Reshaping a nanobody against a DNA methylase

The target was a DNA methylase from Alphaproteobacteria, possibly a single domain of it. Its site combined helices with a stretch of strand, offering both hydrophobic and charged side chains.

Target sequence: MHPVRRQISPHAARLRRERTEAEDRFWQAARNRQIDGFKFRFQHSLGPYVADFACLEAMLIVEIDGGQHTETGDARRTAFLEGRGFCVLRFWNNDVLSNLDGVVAVVRGALRDG

Starting nanobody: QVQLVESGGGLVQAGGSLRLSCAASGRDFSSYIMGWFRQAPGKEREFVAVVTAKKGSTDYAHSVKGRFTISRDNAKNTVYLQMNSLKPEDTAVYYCAVLGYGFINENSGYWGQGTQVTVSS

Predicted complex (target, then binder):
Amino acid sequence: MHPVRRQISPHAARLRRERTEAEDRFWQAARNRQIDGFKFRFQHSLGPYVADFACLEAMLIVEIDGGQHTETGDARRTAFLEGRGFCVLRFWNNDVLSNLDGVVAVVRGALRDG
Amino acid sequence: QVQLVESGGGLVQAGGSLRLSCAASGRDFSSYIMGWFRQAPGKEREFVAVVTAKKGSTDYAHSVKGRFTISRDNAKNTVYLQMNSLKPEDTAVYYCAVLGYGFINENSGYWGQGTQVTVSS
């Protein structure tokens, strides 16, 4: 018998669940050109990375983060994307879950600045 | 990295006005998208206002639109929030934030301690 044990701490499972929900909430607000007519793509590949959300028309990337990222790891990803000409916005899961209207307002501002 | 210091809070009667300031240091302010957030006791942080880097475009939470104005002065490396027609519901600690390009260190949403705004009826 191979024991199947719970491999994910309650903290890690909660954070994964919150990130997935936050991504869905943003996607439902951004899909179908709902934010000022701009097209967002979910899980868009750019070189070695997959951007959570990309608006190619405005060169804007939106990343949703559970607060577990290190400054170093995110810095490499961000430097690559910015080197390609993208503006990168990062939002915490809680910002999206608790204040989606605020997140959309910031994103709209960035789109207009593009 | 970037240090943000908020000031200008205080006690004001409903219908009154306050102007908040956010002094930024550490690097060139002109390339950052900047914003204001607030947090009332027992509540989650909420968005208030944003001002963009290139065009200076602004946007606001629905609850403050028409009453609050965000602005920036790149020469002074400062962002402002003019708050008019204040209501008791505006009572909160107000935080300035860098929302711009690239990664911000792990305390990017809360630079310093914020500034308390209390609106009495």

Nothing was measured in a laboratory: the structures were predicted, and every effect was judged by computation. Numbering is sequential along each chain, not by an antibody scheme, and residues are the nanobody's unless marked as the target's. CDR1, CDR2 and CDR3 are its binding loops.

Variant 1. Arginine in place of Lys55 and asparagine in place of both Asp59 and Phe103 were expected to hurt greatly, compared with the start. In CDR2, Lys55 had hydrogen-bonded to target Arg112 and Asp113, and Asp59 had formed a salt bridge with target Arg108. In CDR3, Phe103 had rested against target Asp74 and Arg90. Losing the charge or the ring may have mattered, but the variant could not be placed reliably.

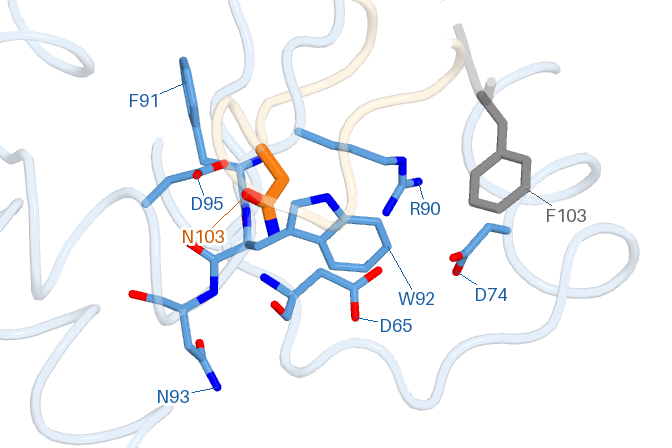
Asparagine (orange) in place of Phe103 (gray), overlaid on the earlier pose near target Asp74 and Arg90 (blue). Throughout, dashed lines are the polar contacts of just the one model drawn; some don't hold up in repeat predictions, and the text doesn't count them.

Variant 2. With threonine in place of Ser57, tryptophan in place of Asp59 and proline in place of Phe103, the predicted effect was strongly negative. Ser57 in CDR2 had only grazed target Arg112. The same salt bridge and ring were removed again, a plausible cost, though no dependable complex emerged to show it.

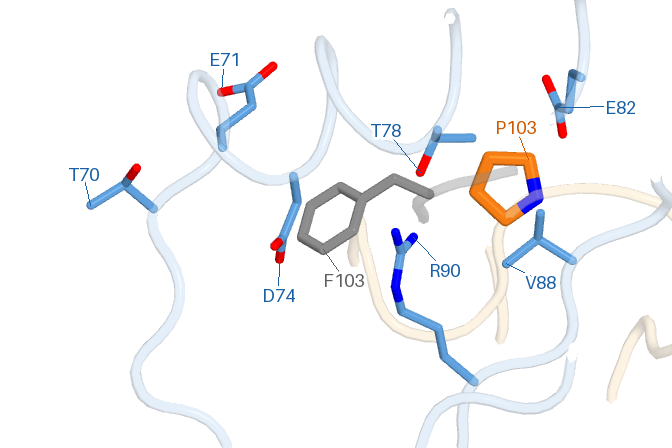
Proline in place of Phe103, near target Asp74 and Arg90.

Variant 3. Asparagine in place of Lys55 and tyrosine in place of Phe103 were expected to hurt. One removed a positive charge near target Asp113, and the other added a hydroxyl to the ring beside target Asp74. The modelled arrangement was too uncertain to blame either.

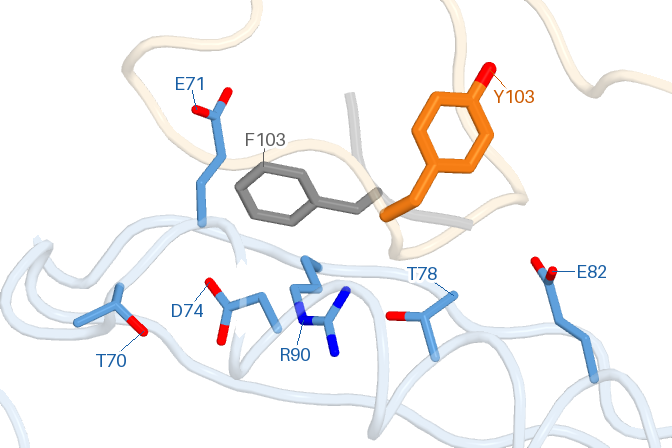
Tyrosine in place of Phe103, near target Asp74, Thr78 and Arg90.

Variant 4. Asparagine in place of both Thr52 and Lys54 had a large negative predicted effect. Both CDR2 residues had touched and hydrogen-bonded to target Asp113, and Thr52 also lay against target Gly109. An amide may have fitted poorly where the small hydroxyl had sat, but the new contacts could not be established.

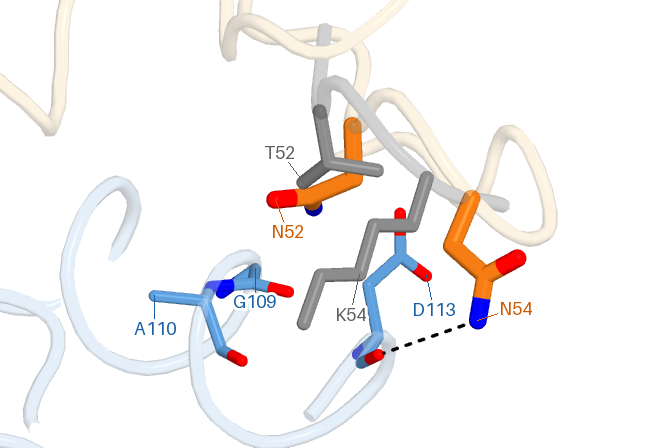
Asparagines in place of Thr52 and Lys54, near target Gly109 and Asp113.

Variant 5. Leucine in place of Phe103 and arginine in place of Asn105 were expected to make little difference, so the start remained the best design so far. Leu103 lost the ring's packing and merely brushed target Glu82. Whereas Asn105 had hardly reached target Glu71, Arg105 formed salt bridges with target Asp65 and Asp74, but approached the like charge of target Arg90. Gains and losses may have cancelled.

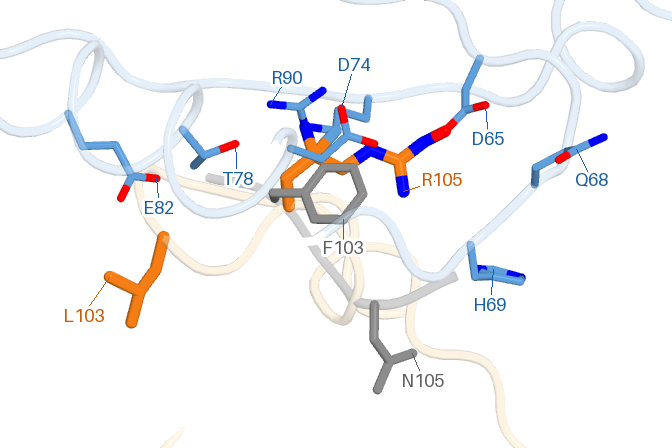
Arginine in place of Asn105 and leucine in place of Phe103, near target Asp65, Asp74 and Arg90, with the old binder overlaid on the new pose.

Variant 6. Histidine in place of Leu99, tyrosine in place of Ser108 and proline in place of Gly109, all in CDR3, were expected to help greatly. The nanobody shifted. His99 kept leucine's contact with target Val106, added target Leu89 and Phe91, and hydrogen-bonded to the backbone of target Arg90. Ser108 had skimmed target Trp92, whereas Tyr108 lay against target Asp65, Arg90 and Trp92 and hydrogen-bonded to that aspartate. Pro109 made only faint contacts. Fuller coverage of the strand probably contributed, and all three replacements were carried forward.

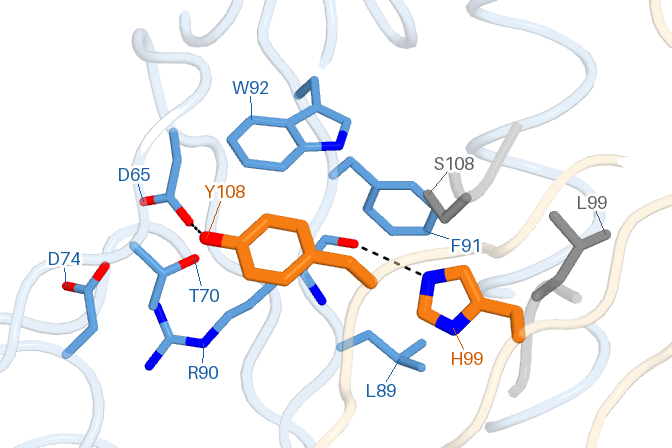
Tyrosine in place of Ser108 and histidine in place of Leu99, near target Asp65, Arg90, Phe91 and Trp92, with the old binder overlaid on the new pose.

Variant 7. For asparagine in place of Glu106 and glycine in place of Asn107, the predicted effect was positive. Glu106 had lacked a steady partner, but Asn106 met target Asp74 and bonded through its backbone to target Arg90. Gly107 gave up contacts with target Val88 while keeping a backbone bond to target Arg90. CDR3 may have settled more easily along the strand. Both replacements joined the best design so far.

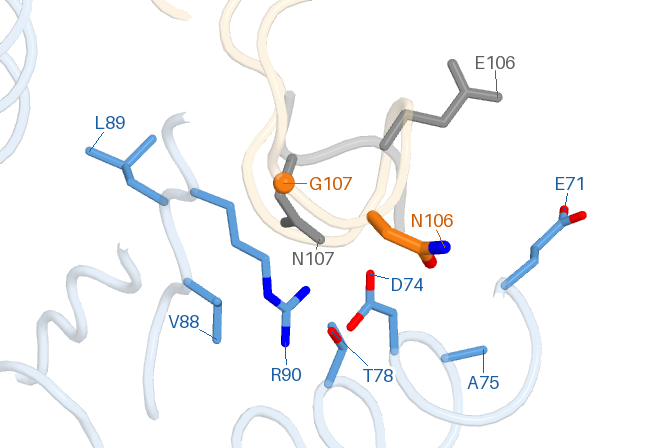
Glycine in place of Asn107 and asparagine in place of Glu106, near target Asp74, Val88 and Arg90.

Variant 8. Arginine in place of Lys54 and aspartate in place of Gly102 were expected to hurt. Arg54 kept lysine's contacts with target Asp113 and added a hydrogen bond. In CDR3, however, Asp102 lost glycine's backbone bond to target Glu82, perhaps because the two acids repelled each other.

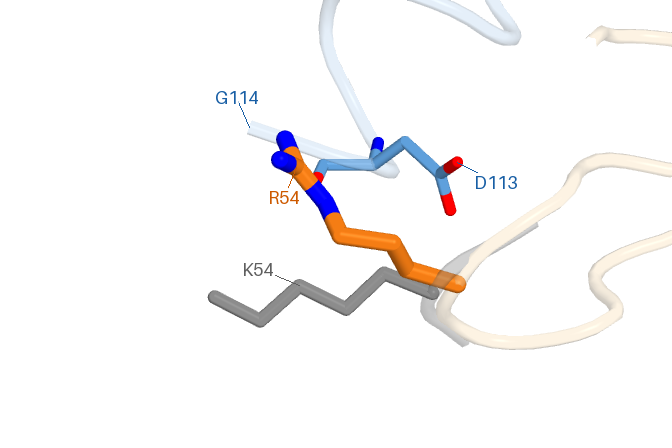
Arginine in place of Lys54, beside target Asp113 and Gly114.

Variant 9. Phenylalanine in place of both Ser57 and Tyr101 left the prediction about level, and neither was kept. Phe57 leaned more fully on target Arg112, while Lys55 lost its bond there. In CDR3, Phe101 retained tyrosine's contacts with target Cys87, Val88, Leu89 and Ala110, suggesting that this hydrophobic patch had little need of the hydroxyl.

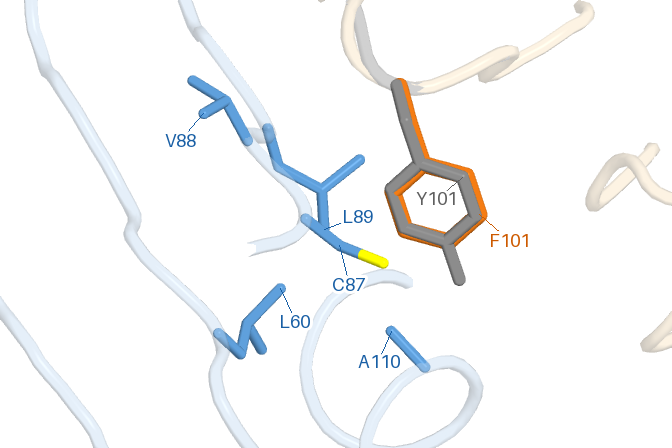
Phenylalanine in place of Tyr101, near target Cys87, Val88, Leu89 and Ala110.

Variant 10. Tyrosine in place of Val50 and proline in place of Asn106 had a negative predicted effect. In CDR2, Tyr50 kept valine's contact with target Ala105 and reached target Gly109 and Arg112, while Asp59 switched its salt bridge from target Arg108 to target Arg112. Pro106 kept the backbone bond but lost contact with target Asp74. Either disturbance could have been responsible.

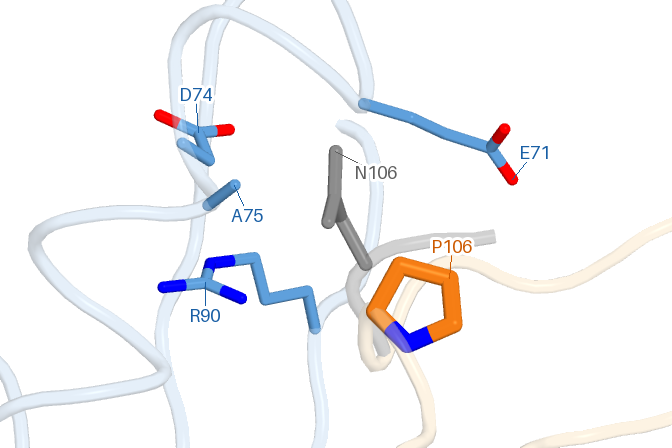
Proline in place of Asn106, near target Asp74 and Arg90.

Variant 11. Leucine in place of Phe103 and tyrosine in place of Gly107 were expected to hurt badly. Phe103 by now only grazed target Glu82, and both new residues hydrogen-bonded to it. Yet positions 106 and 107 lost their backbone bonds to target Arg90, suggesting that a bulky residue at 107 pulled the loop off the strand.

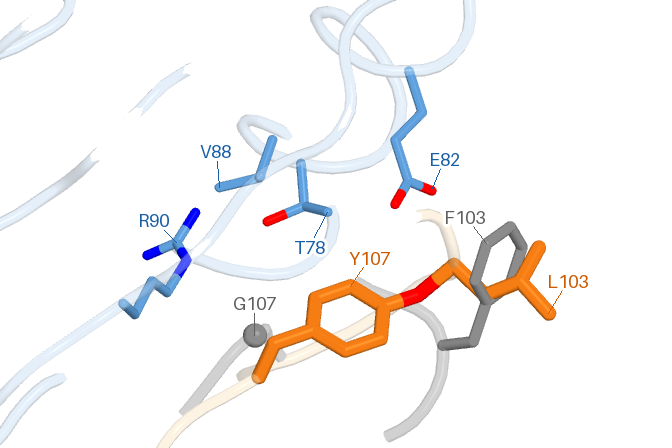
Tyrosine in place of Gly107 and leucine in place of Phe103, near target Glu82 and Arg90.

Variant 12. With methionine in place of Ile33 and glutamine in place of Tyr108, the predicted effect was strongly negative. In CDR1, Met33 extended isoleucine's contact with target Ala110 to target Leu89, Val106 and Gly109. Gln108 hydrogen-bonded to target Trp92 but abandoned target Asp65, Arg90 and Phe91. Losing the broad ring seemed the likelier cause.

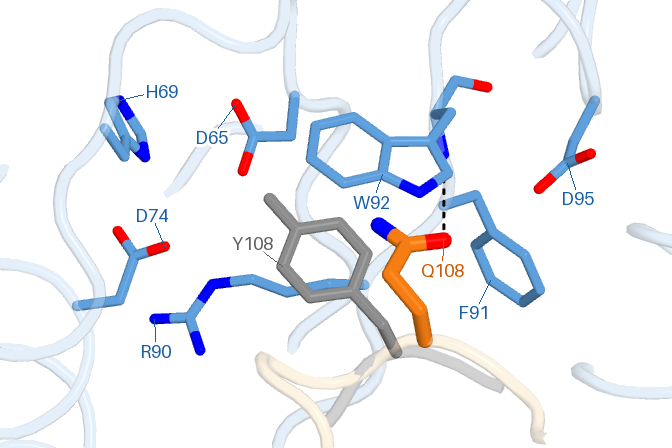
Glutamine in place of Tyr108, near target Asp65, Arg90 and Trp92.

Variant 13. Proline in place of Lys54, glycine in place of Asp59 and alanine in place of Pro109 were expected to hurt severely. No trustworthy pose resulted. Proline lacks a backbone NH, which may have broken the bond from position 54 to target Asp113, and glycine could not form a salt bridge with target Arg108. Pro109 had had little contact to lose.

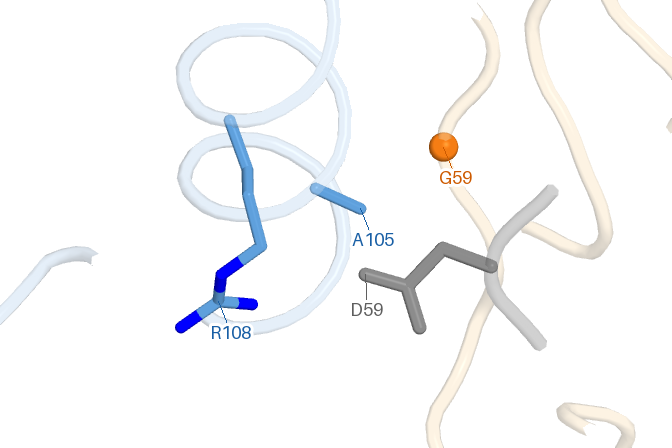
Glycine in place of Asp59, near target Ala105 and Arg108.

Variant 14. Leucine in place of Lys54, asparagine in place of Lys55 and valine in place of Tyr108 had a large negative predicted effect. Both CDR2 positions kept their contacts. Val108 still touched the strand but lost tyrosine's packing and hydrogen bond with target Asp65, and Gly102 and Asn106 lost their backbone bonds. This pointed toward CDR3 as the source of the damage.

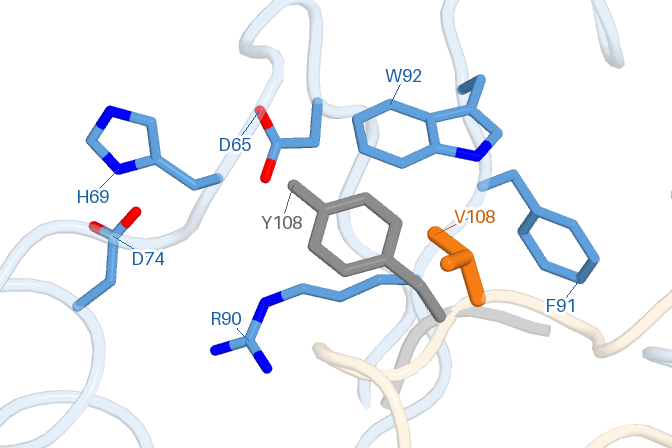
Valine in place of Tyr108, near target Asp65, Arg90 and Trp92.

Variant 15. Serine in place of Thr52 and glycine in place of Ala53 were expected to help. Both kept their hydrogen bonds to target Asp113, although Ser52 no longer pressed against it. Ser57 gained a bond to target Arg112, and Ile33 reached target Val106. Trimming two methyl groups may have let CDR2 sit more snugly on the helix. This became the best design so far.

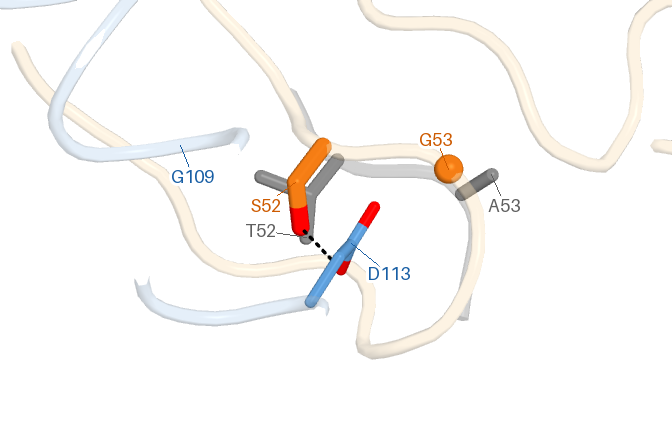
Serine in place of Thr52 and glycine in place of Ala53, beside target Gly109 and Asp113.

Variant 16. For histidine in place of Ser52 and aspartate in place of both Ser57 and Asn106, the predicted effect was sharply negative. His52 touched more of the helix but lost the hydrogen bond to target Asp113, and Asp57 lost the one to target Arg112. Asp106 kept asparagine's contacts, though its charge beside target Asp74 was possibly unfavorable.

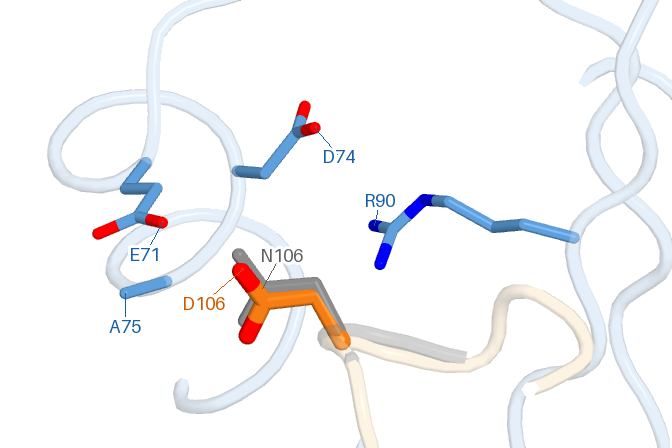
Aspartate in place of Asn106, near target Asp74 and Arg90.

Variant 17. Histidine in place of Lys54 and arginine in place of Lys55 were predicted to be roughly neutral, and were not retained. Position 55 lost its bond to target Arg112, but both backbone bonds to target Asp113 survived. Reliance on the backbone probably explained the tolerance.

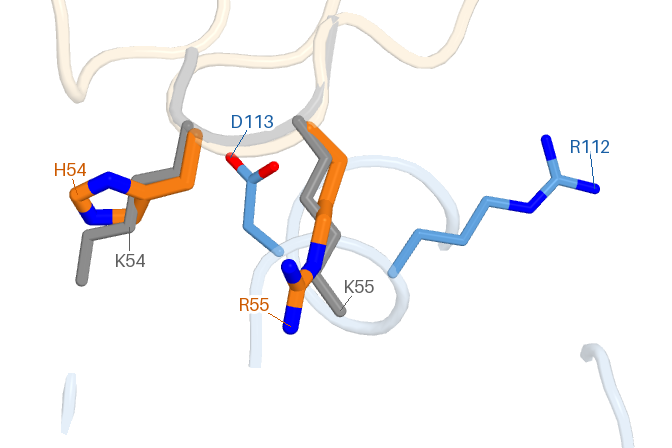
Arginine in place of Lys55 and histidine in place of Lys54, beside target Arg112 and Asp113.

Variant 18. Glycine in place of Ser52, arginine in place of Ser57 and leucine in place of Gly102 were expected to hurt greatly. Gly52 lost the hydrogen bond to target Asp113, while Arg57 still engaged target Arg112. Leu102 traded the backbone bond to target Glu82 for packing against target Ala75 and Thr78. The added packing apparently could not repay the lost bonds.

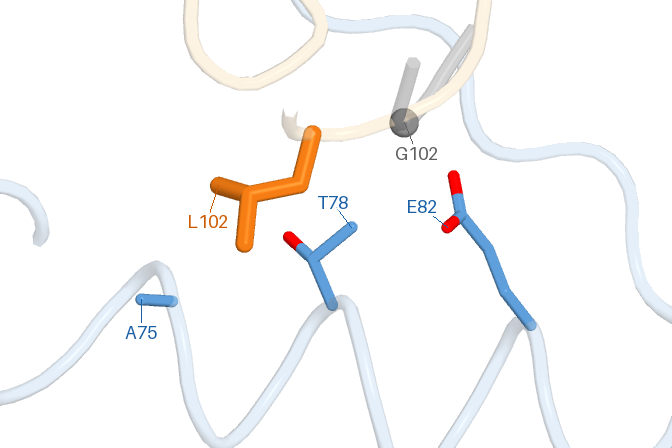
Leucine in place of Gly102, near target Ala75, Thr78 and Glu82.

Variant 19. Tyrosine in place of both Ile33 and Ser52 had a strongly negative predicted effect. Ile33 had rested on target Val106, Gly109 and Ala110, and Ser52 against the same glycine. Two large rings may have crowded this close approach, although the model gave no reliable structure to check.

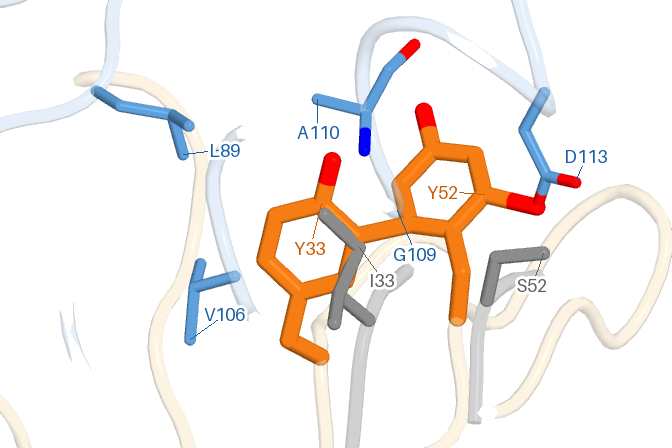
Tyrosines in place of Ile33 and Ser52, near target Val106, Gly109, Ala110 and Asp113.

The best design overall was variant 15, predicted to be far better than the start, with a confidently modelled interface. Its accumulated replacements were Ser52, Gly53, His99, Asn106, Gly107, Tyr108 and Pro109.

Final nanobody: QVQLVESGGGLVQAGGSLRLSCAASGRDFSSYIMGWFRQAPGKEREFVAVVSGKKGSTDYAHSVKGRFTISRDNAKNTVYLQMNSLKPEDTAVYYCAVHGYGFINNGYPYWGQGTQVTVSS

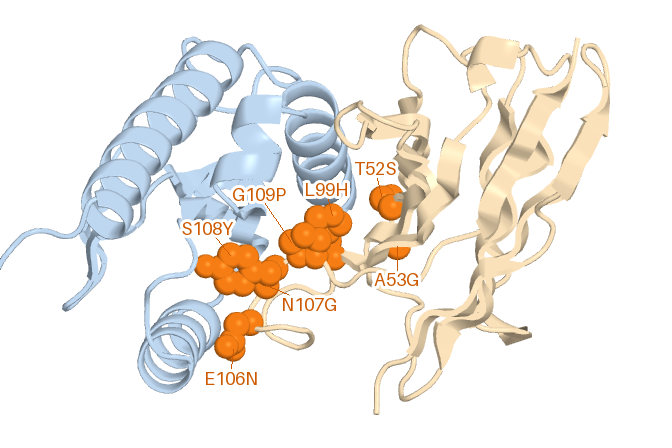
The final complex, with the target pale blue, the nanobody pale orange and side chains differing from the start as orange spheres.

Along the target's strand, the predictions favored rings and backbone hydrogen bonds. His99 covered target Phe91, an aromatic residue at 101 met target Cys87 and Leu89, and Tyr108 spanned target Arg90 to Trp92 while bonding to target Asp65. Gly102 held target Glu82 through its backbone, as Asn106 and Gly107 held target Arg90.

Along the helix, they favored a small hydroxyl side chain at 52 and a backbone from 53 to 55 free to bond to target Asp113. Ile33, Val50 and framework Phe47 supplied hydrophobic packing, and Asp59 paired with target Arg108.

The predictions disfavored variants that put bulk at 52 or removed its hydroxyl, enlarged Gly102 or Gly107, or gave up Asp59 or Tyr108, even when new contacts appeared elsewhere. Because replacements always came in groups, these preferences for single positions remained inferences.